A nanobody against a DUF507 domain-containing protein

The nanobody covers a mostly helical surface of its target, a DUF507 domain-containing protein from an Acidobacteriota bacterium. Methionines, a valine and a leucine lie there among charged side chains, with a short loop between the helical stretches.

Target sequence: MRLTSDEIEFLSRKIVKTLVAEGKLEVDSQPRVMGDIMKVITDEMSVEDRLNEEVRAVLMQHAAEMERSNMSYTDMFKMLKKKMAKEKGIIL

Starting nanobody: EVQLQASGGGLVQAGGSLRLSCAASGRLFYLRDMAWFRQAPGKEREFVTAIDAIDDSTSYTDSVKGRFTISRDNAKNTVYLEMNSLKPEDTAVYYCATTFLAKGIDSSLESNYAYWGQGTQVTVSS

Structure prediction before any mutation:
């Protein structure tokens, strides 16, 4: 899943405002916590982008064997990504 | 390119047991389907067993069900074949084979495997 920077900012702002309204976050902490949330979301998106690149590299290295399976590139990509993410501890 | 080294064969009396190993070189062993085939003298090479990389599901030819067990150790890049209750008809050269993981292929077909080991001899005496 990929979010734009505007979507990340919007979601982070809603989370922080909800926490303040519920008394779970002090108003003075709002800018810092919003920045922390935005960084966490951005970092998670970067992990998936790097995983996608690694999956593509693996598929390229094994192109001849892919022809033997008669699977589509898209199906193989999804299957590899799921298996490689599990092996690396990446949550999708 | 993957290199496979099968080992663990030998001479054993009927009713005995052996454990074969197949060590794989290279990266990404956890993404490989692994299989064992065997070829008895004067016969065509036949499927014995396979283990799927995605979920470790296994398949066995009927003549070995209940007697043979395939397993894998991804940390050691190795697949194993535990052979129990061995019979003289199990005498053969045992080959390990591998291909990159795939969905919906017939694991029993030799043509679906890209890389093959040199084999290890199993001889079961009466």

All structures and binding effects here are computed, not measured. Residues are numbered sequentially along each chain, without an antibody numbering scheme. Mutations fall in the nanobody's binding loops, CDR1 to CDR3. Each mutant is built on and compared with the running best, initially the starting design.

Problem: What happens with isoleucine in place of Leu28 and tyrosine in place of Leu31, both in CDR1?

Solution: The modelled interface deteriorates. Leu28 lay against the target's Val58, and Leu31 against its Leu80, Lys83 and Met84. The mutant has no reliable pose, so its new contacts are unknown.

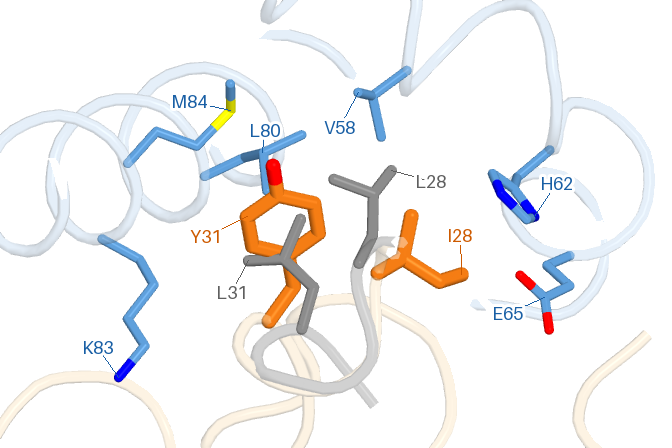
Ile28 and Tyr31 with target Val58, Leu80, Lys83 and Met84; close-ups show old side chains in gray, new ones in orange and target residues in blue. Throughout, dashed lines are the polar contacts of just the one model drawn; the description keeps to bonds found in a majority of the models.

Problem: How does tyrosine in place of Ile54, in CDR2, fare?

Solution: It is predicted to stabilize the complex and becomes the running best. Like isoleucine, tyrosine rests on the target's Met79, which the binder's Lys103 now reaches too. Fuller coverage of this flexible, nonpolar side chain may explain the gain.

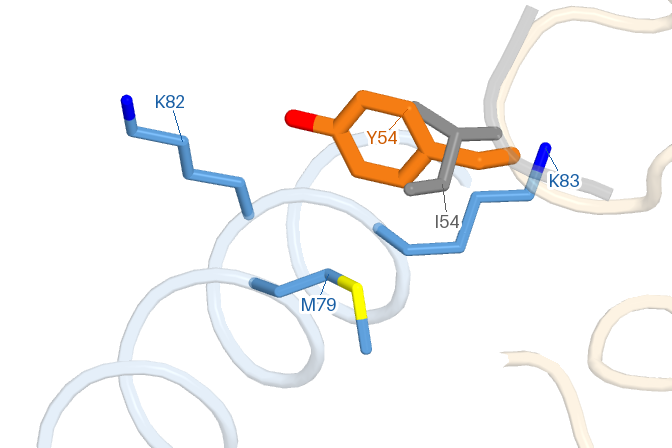
Tyrosine in place of Ile54, with target Met79, Lys82 and Lys83.

Problem: What about tryptophan in place of Tyr30 in CDR1, with phenylalanine in place of Ile105 in CDR3?

Solution: The modelled interface deteriorates sharply. Tyr30 met the target's Lys83, Met84 and Glu87, and Ile105 its Ser69. Either larger side chain might fit poorly, but no dependable pose shows how.

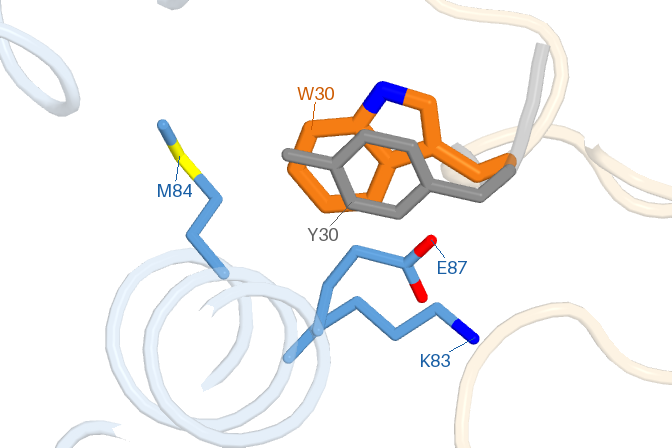
Tryptophan in place of Tyr30, with target Lys83, Met84 and Glu87.

Problem: What follows from asparagine in place of Arg32 in CDR1 and glutamate in place of Asn112 in CDR3?

Solution: The pair is predicted to destabilize the complex greatly, leaving the pose uncertain. Arg32 formed a salt bridge with the target's Glu65, which neutral asparagine cannot do. Asn112 touched the target's Arg68 and made a backbone hydrogen bond with it.

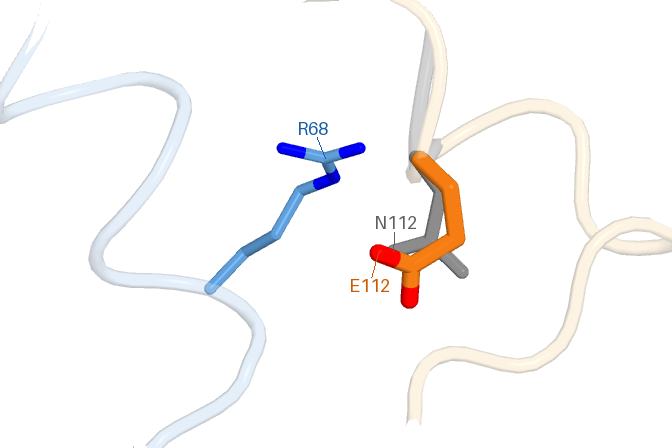
Glutamate in place of Asn112, laid onto the earlier design's pose, with target Arg68.

Problem: How does CDR3 respond to tyrosine in place of Lys103 and arginine in place of Asn112?

Solution: The modelled interface deteriorates, with no trustworthy pose. Lys103 lay across the target's Met71 and Met79. Arginine at 112 would bring a like charge near the target's Arg68, though either mutation could be responsible.

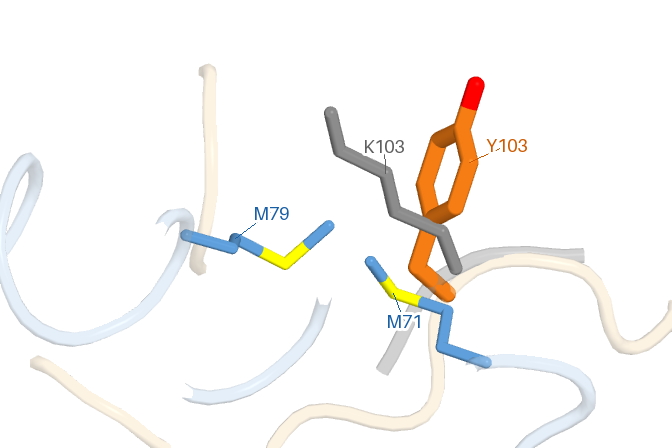
Tyrosine in place of Lys103, with target Met71 and Met79.

Problem: What comes of isoleucine in place of Arg32 and aspartate in place of Ile105?

Solution: Strong destabilization is predicted, and the pose is unresolved. The salt bridge to the target's Glu65 again becomes impossible, while a charge replaces the nonpolar group beside its Ser69.

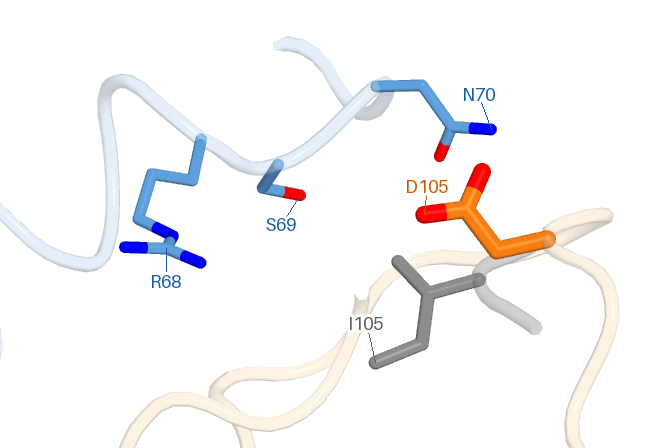
Aspartate in place of Ile105, with target Arg68, Ser69 and Asn70.

Problem: What does isoleucine in place of Leu28 do alone?

Solution: The modelled interface deteriorates severely. Isoleucine branches closer to the backbone than leucine, which may disturb the loop or its fit against the target's Val58. Without a reliable pose, this remains conjecture.

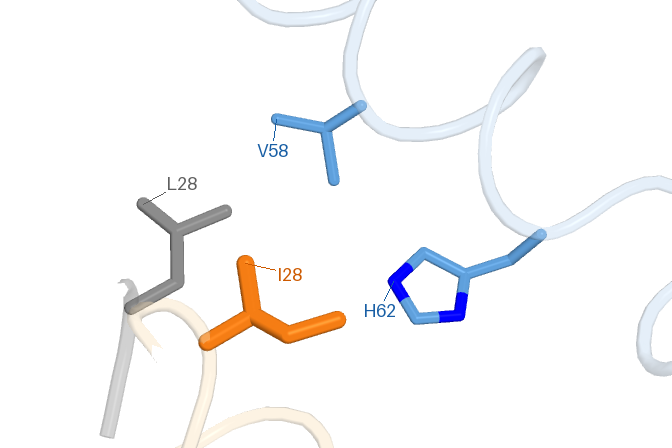
Isoleucine in place of Leu28, with target Val58 and His62.

Problem: And tyrosine in place of Leu28, with isoleucine in place of Leu101 in CDR3?

Solution: The modelled interface improves, and both mutations enter the running best. Tyr28 keeps the contact with the target's Val58 and also touches and hydrogen-bonds to its Glu54, which gains a salt bridge from the binder's Arg27. Ile101 stays on the target's Met79. The added polar contacts plausibly help, but neither mutation is tested alone.

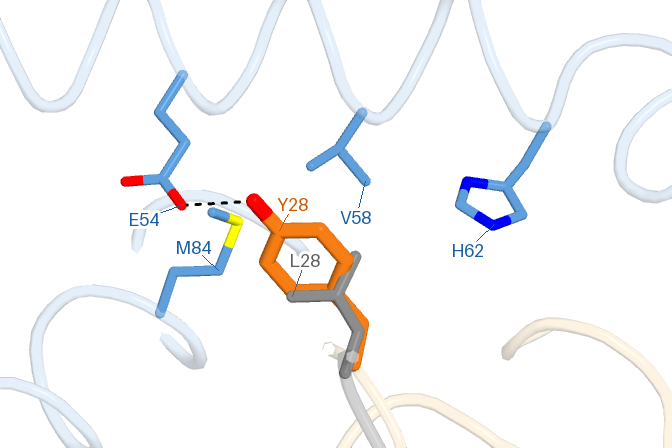
Tyrosine in place of Leu28, with target Glu54, Val58, His62 and Met84.

Problem: What is the effect of aspartate in place of Ala53 in CDR2 and serine in place of Phe100 in CDR3?

Solution: They are predicted to destabilize the complex heavily, and no pose is credible. Ala53 made a backbone hydrogen bond to the target's Lys83. Phe100 nestled among the target's Val58, His62, Glu65, Met66 and Leu80, a space that small, polar serine probably cannot fill.

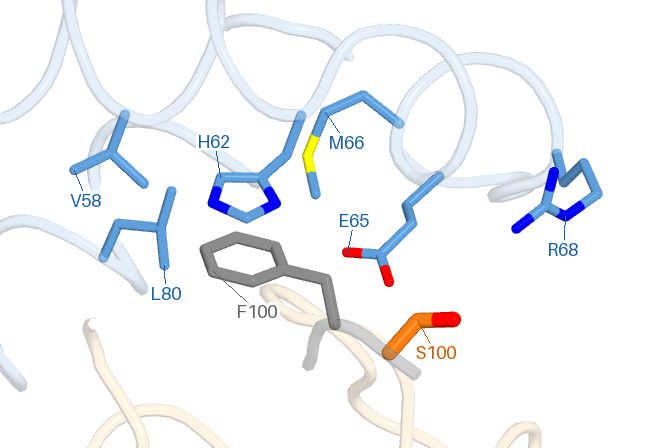
Serine in place of Phe100, with target Val58, His62, Glu65, Met66, Arg68 and Leu80.

Problem: Does histidine in place of Tyr54 make a difference?

Solution: The modelled interface is essentially unchanged, so tyrosine stays. Histidine also rests on the target's Met79, suggesting that a smaller ring can serve.

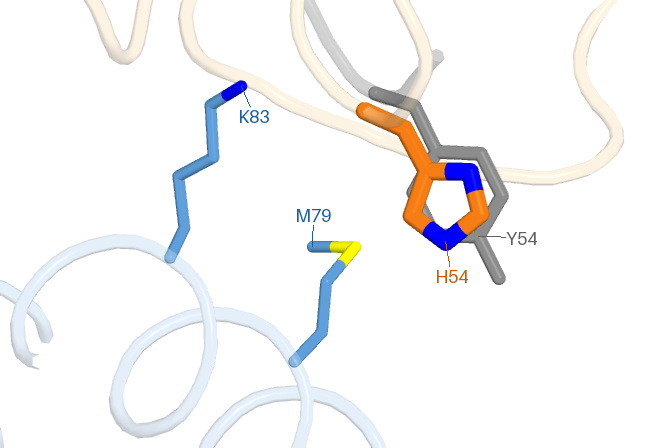
Histidine in place of Tyr54, with target Met79 and Lys83.

Problem: How do arginine in place of Thr99 and serine in place of Phe100, neighbours in CDR3, fare?

Solution: The modelled interface deteriorates drastically, with no settled pose. Thr99 only grazed the target's Glu65, whereas Phe100 had broad contact and a backbone hydrogen bond to that glutamate. Losing the ring is a shared suspect in both Ser100 mutants, though it is never isolated.

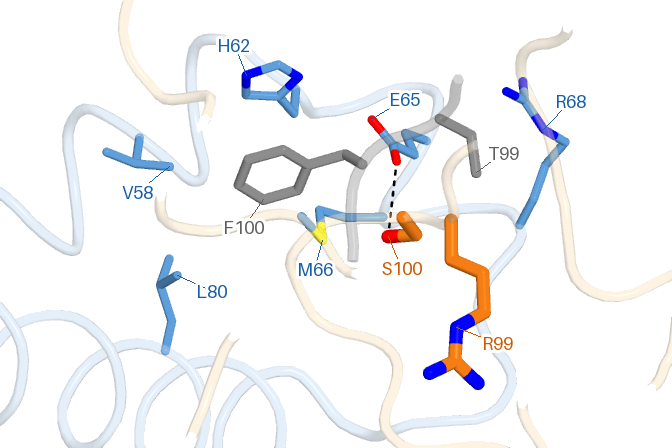
Arg99 and Ser100 with target Val58, His62, Glu65, Met66, Arg68 and Leu80.

Problem: What does glutamate in place of Ser111, in CDR3, change?

Solution: Predicted stability stays about level, and serine is retained. Its backbone hydrogen bond to the target's Arg68 disappears, and glutamate finds no lasting partner. That bond seems dispensable.

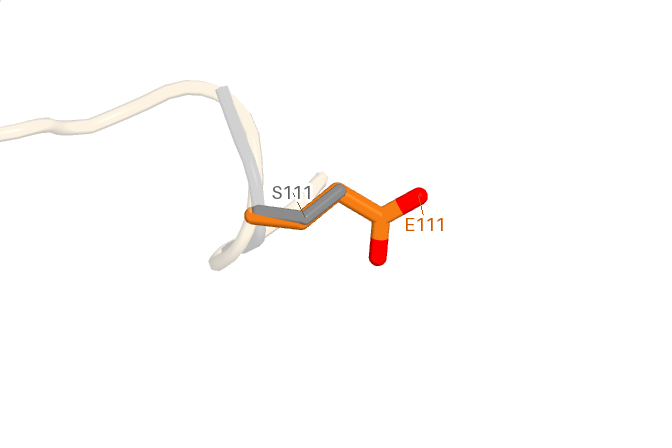
Glutamate in place of Ser111, with no target residue close enough to draw.

Problem: What happens with histidine in place of Tyr30 and tyrosine in place of Arg32?

Solution: A large destabilization is predicted, and the pose is undetermined. A smaller ring replaces the one against the target's Met84 and Glu87, and the charge that paired with its Glu65 is gone.

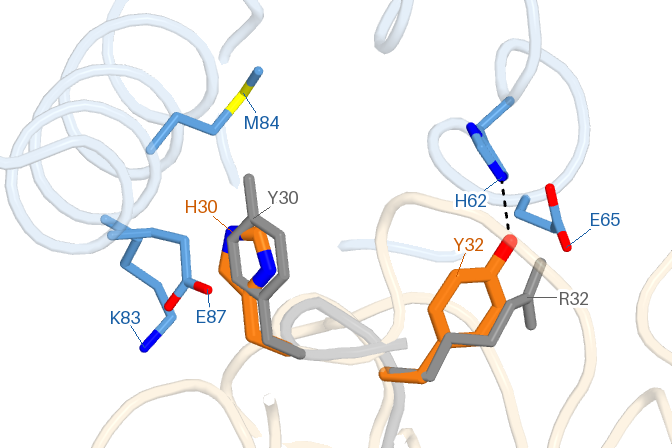
His30 and Tyr32 with target His62, Glu65, Lys83, Met84 and Glu87.

Problem: What about asparagine in place of Tyr30 and lysine in place of Tyr54?

Solution: The modelled interface deteriorates greatly, leaving no dependable pose. The rings that covered the target's Met84 and Met79 both give way to more polar groups. Lys54 might also be repelled by the target's nearby Lys83.

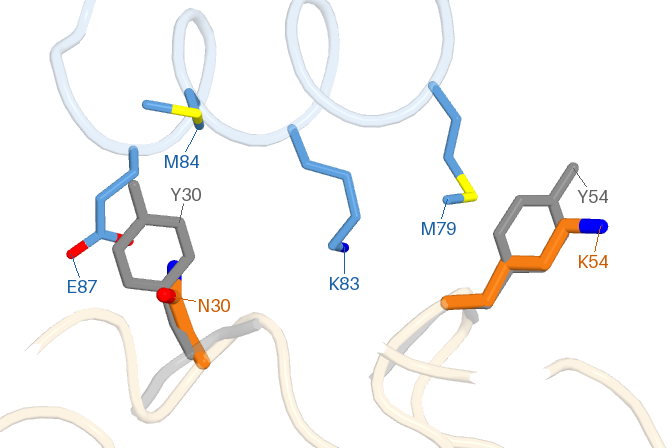
Asn30 and Lys54, laid onto the earlier design's pose, with target Met79, Lys83, Met84 and Glu87.

Problem: How does tryptophan in place of Tyr30 fare alone?

Solution: It is predicted to destabilize the complex. Yet tryptophan keeps the contacts with the target's Met84 and Glu87 and adds its Lys83, while the binder's Thr99 gains a hydrogen bond to target Glu65. These contacts do not explain the decline.

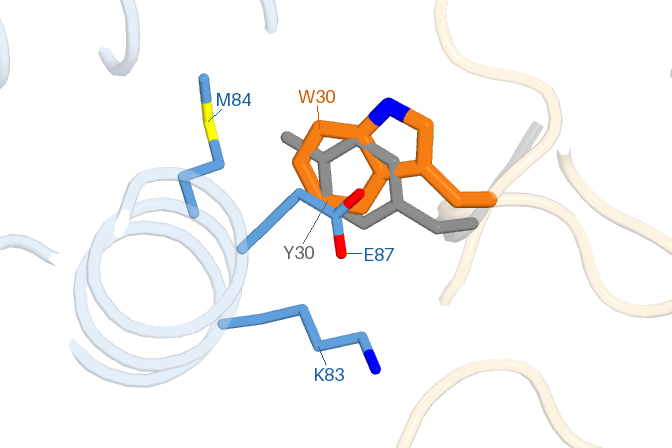
Tryptophan in place of Tyr30, with target Lys83, Met84 and Glu87.

Problem: What follows from asparagine in place of Asp33 in CDR1 and isoleucine in place of Thr99?

Solution: The modelled interface improves, making this the running best. Where threonine brushed the target's Glu65, Ile99 lies against both Glu65 and Arg68, perhaps exploiting their hydrocarbon stems. The binder's Ser111 loses its bond to Arg68. Position 33 has no steady target contact before or after, but could contribute indirectly.

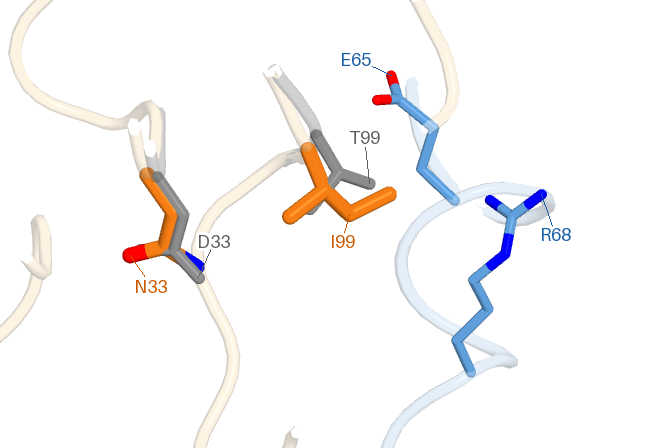
Asn33 and Ile99 with target Glu65 and Arg68.

Problem: What do isoleucine in place of Tyr54 and glutamate in place of Ser111 do together?

Solution: Predicted stability hardly moves, and neither is kept. Ile54 still meets the target's Met79, though the binder's Lys103 no longer does, and position 111 only skims target Arg68 either way. Tyrosine's earlier advantage may depend on the surrounding sequence.

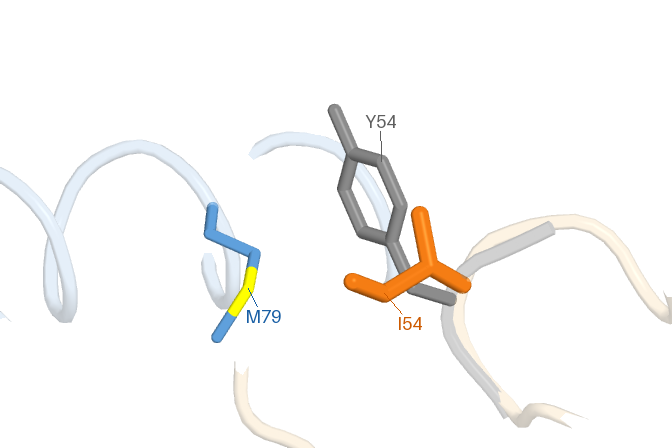
Isoleucine in place of Tyr54, with target Met79.

Problem: How do leucine in place of Asp52, in CDR2, and proline in place of Lys103 fare?

Solution: The modelled interface holds about steady, so the running best stands. Position 52 still lacks a stable target contact. Pro103 keeps the target's Met71 and Met79 and adds a backbone hydrogen bond to its Ser69, so lysine's charge seems unnecessary. The binder's Ser111 regains its bond to target Arg68, while Tyr30 loses touch with target Lys83.

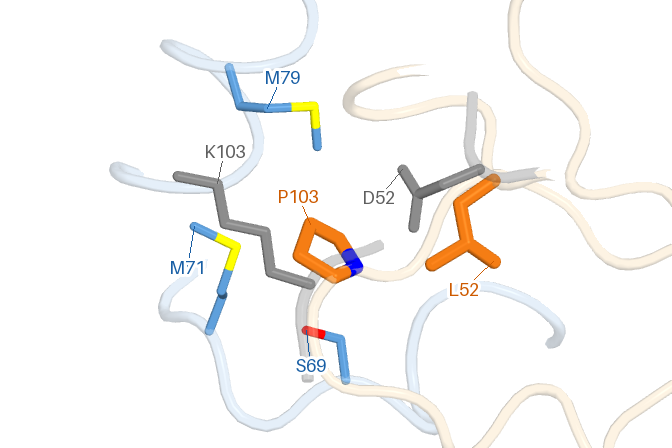
Leu52 and Pro103 with target Ser69, Met71 and Met79.

Problem: What about isoleucine in place of Ala102, in CDR3, with proline in place of Lys103?

Solution: The pair is predicted to stabilize the complex and is carried forward. Ala102 scarcely reached the target's Ser69 and Met79, whereas Ile102 fits against its Met66, Arg68 and Ser69. Pro103 covers target Met71 and Met79, as lysine did. The binder's Tyr54 gains a backbone hydrogen bond to target Lys83, while Tyr30 loses contact with that lysine and Ile105 with target Arg68. The previous mutant points toward Ile102 as the source of the gain, without isolating it.

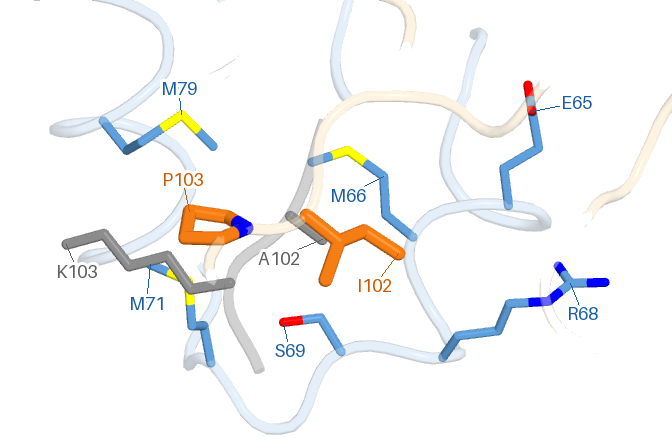
Ile102 and Pro103 with target Glu65, Met66, Arg68, Ser69, Met71 and Met79.

This mutant is the overall best, with a confidently modelled interface that is greatly improved over the start. It carries Tyr28, Asn33, Tyr54, Ile99, Ile101, Ile102 and Pro103.

Final nanobody: EVQLQASGGGLVQAGGSLRLSCAASGRYFYLRNMAWFRQAPGKEREFVTAIDAYDDSTSYTDSVKGRFTISRDNAKNTVYLEMNSLKPEDTAVYYCATIFIIPGIDSSLESNYAYWGQGTQVTVSS

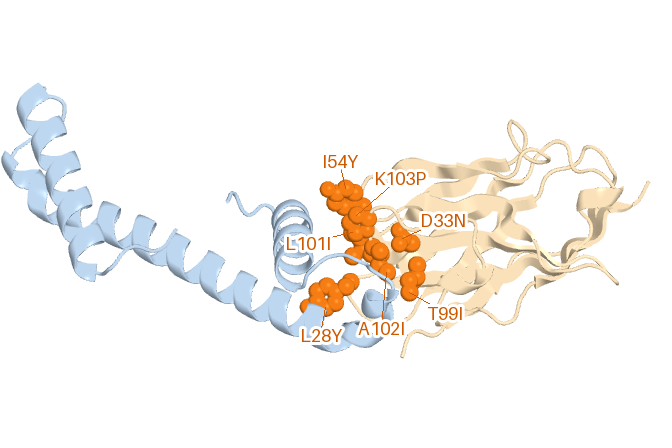
The whole final complex, with the target pale blue, the binder pale orange and side chains that differ from the start as orange spheres.

For this target, the predictions favor a nonpolar CDR3 core: isoleucine at 99 against target Glu65 and Arg68, phenylalanine at 100 among Val58, His62, Glu65 and Met66, and Ile101, Ile102 and Pro103 over the target's methionines and short loop. In CDR2, they favor keeping Ala53, bonded through the backbone to target Lys83, with a ring or nonpolar group at 54 over Met79. In CDR1, they favor tyrosine at 28 reaching target Glu54, Tyr30 and Leu31 around Met84, and arginine at 32 paired with Glu65.

The predictions disfavor isoleucine at binder position 28 and tryptophan at 30, each tested alone. Every mutant replacing Arg32 or Phe100 also fares far worse, though always alongside another mutation. Glutamate at 111 brings no predicted benefit, and added contacts do not by themselves ensure a better modelled interface.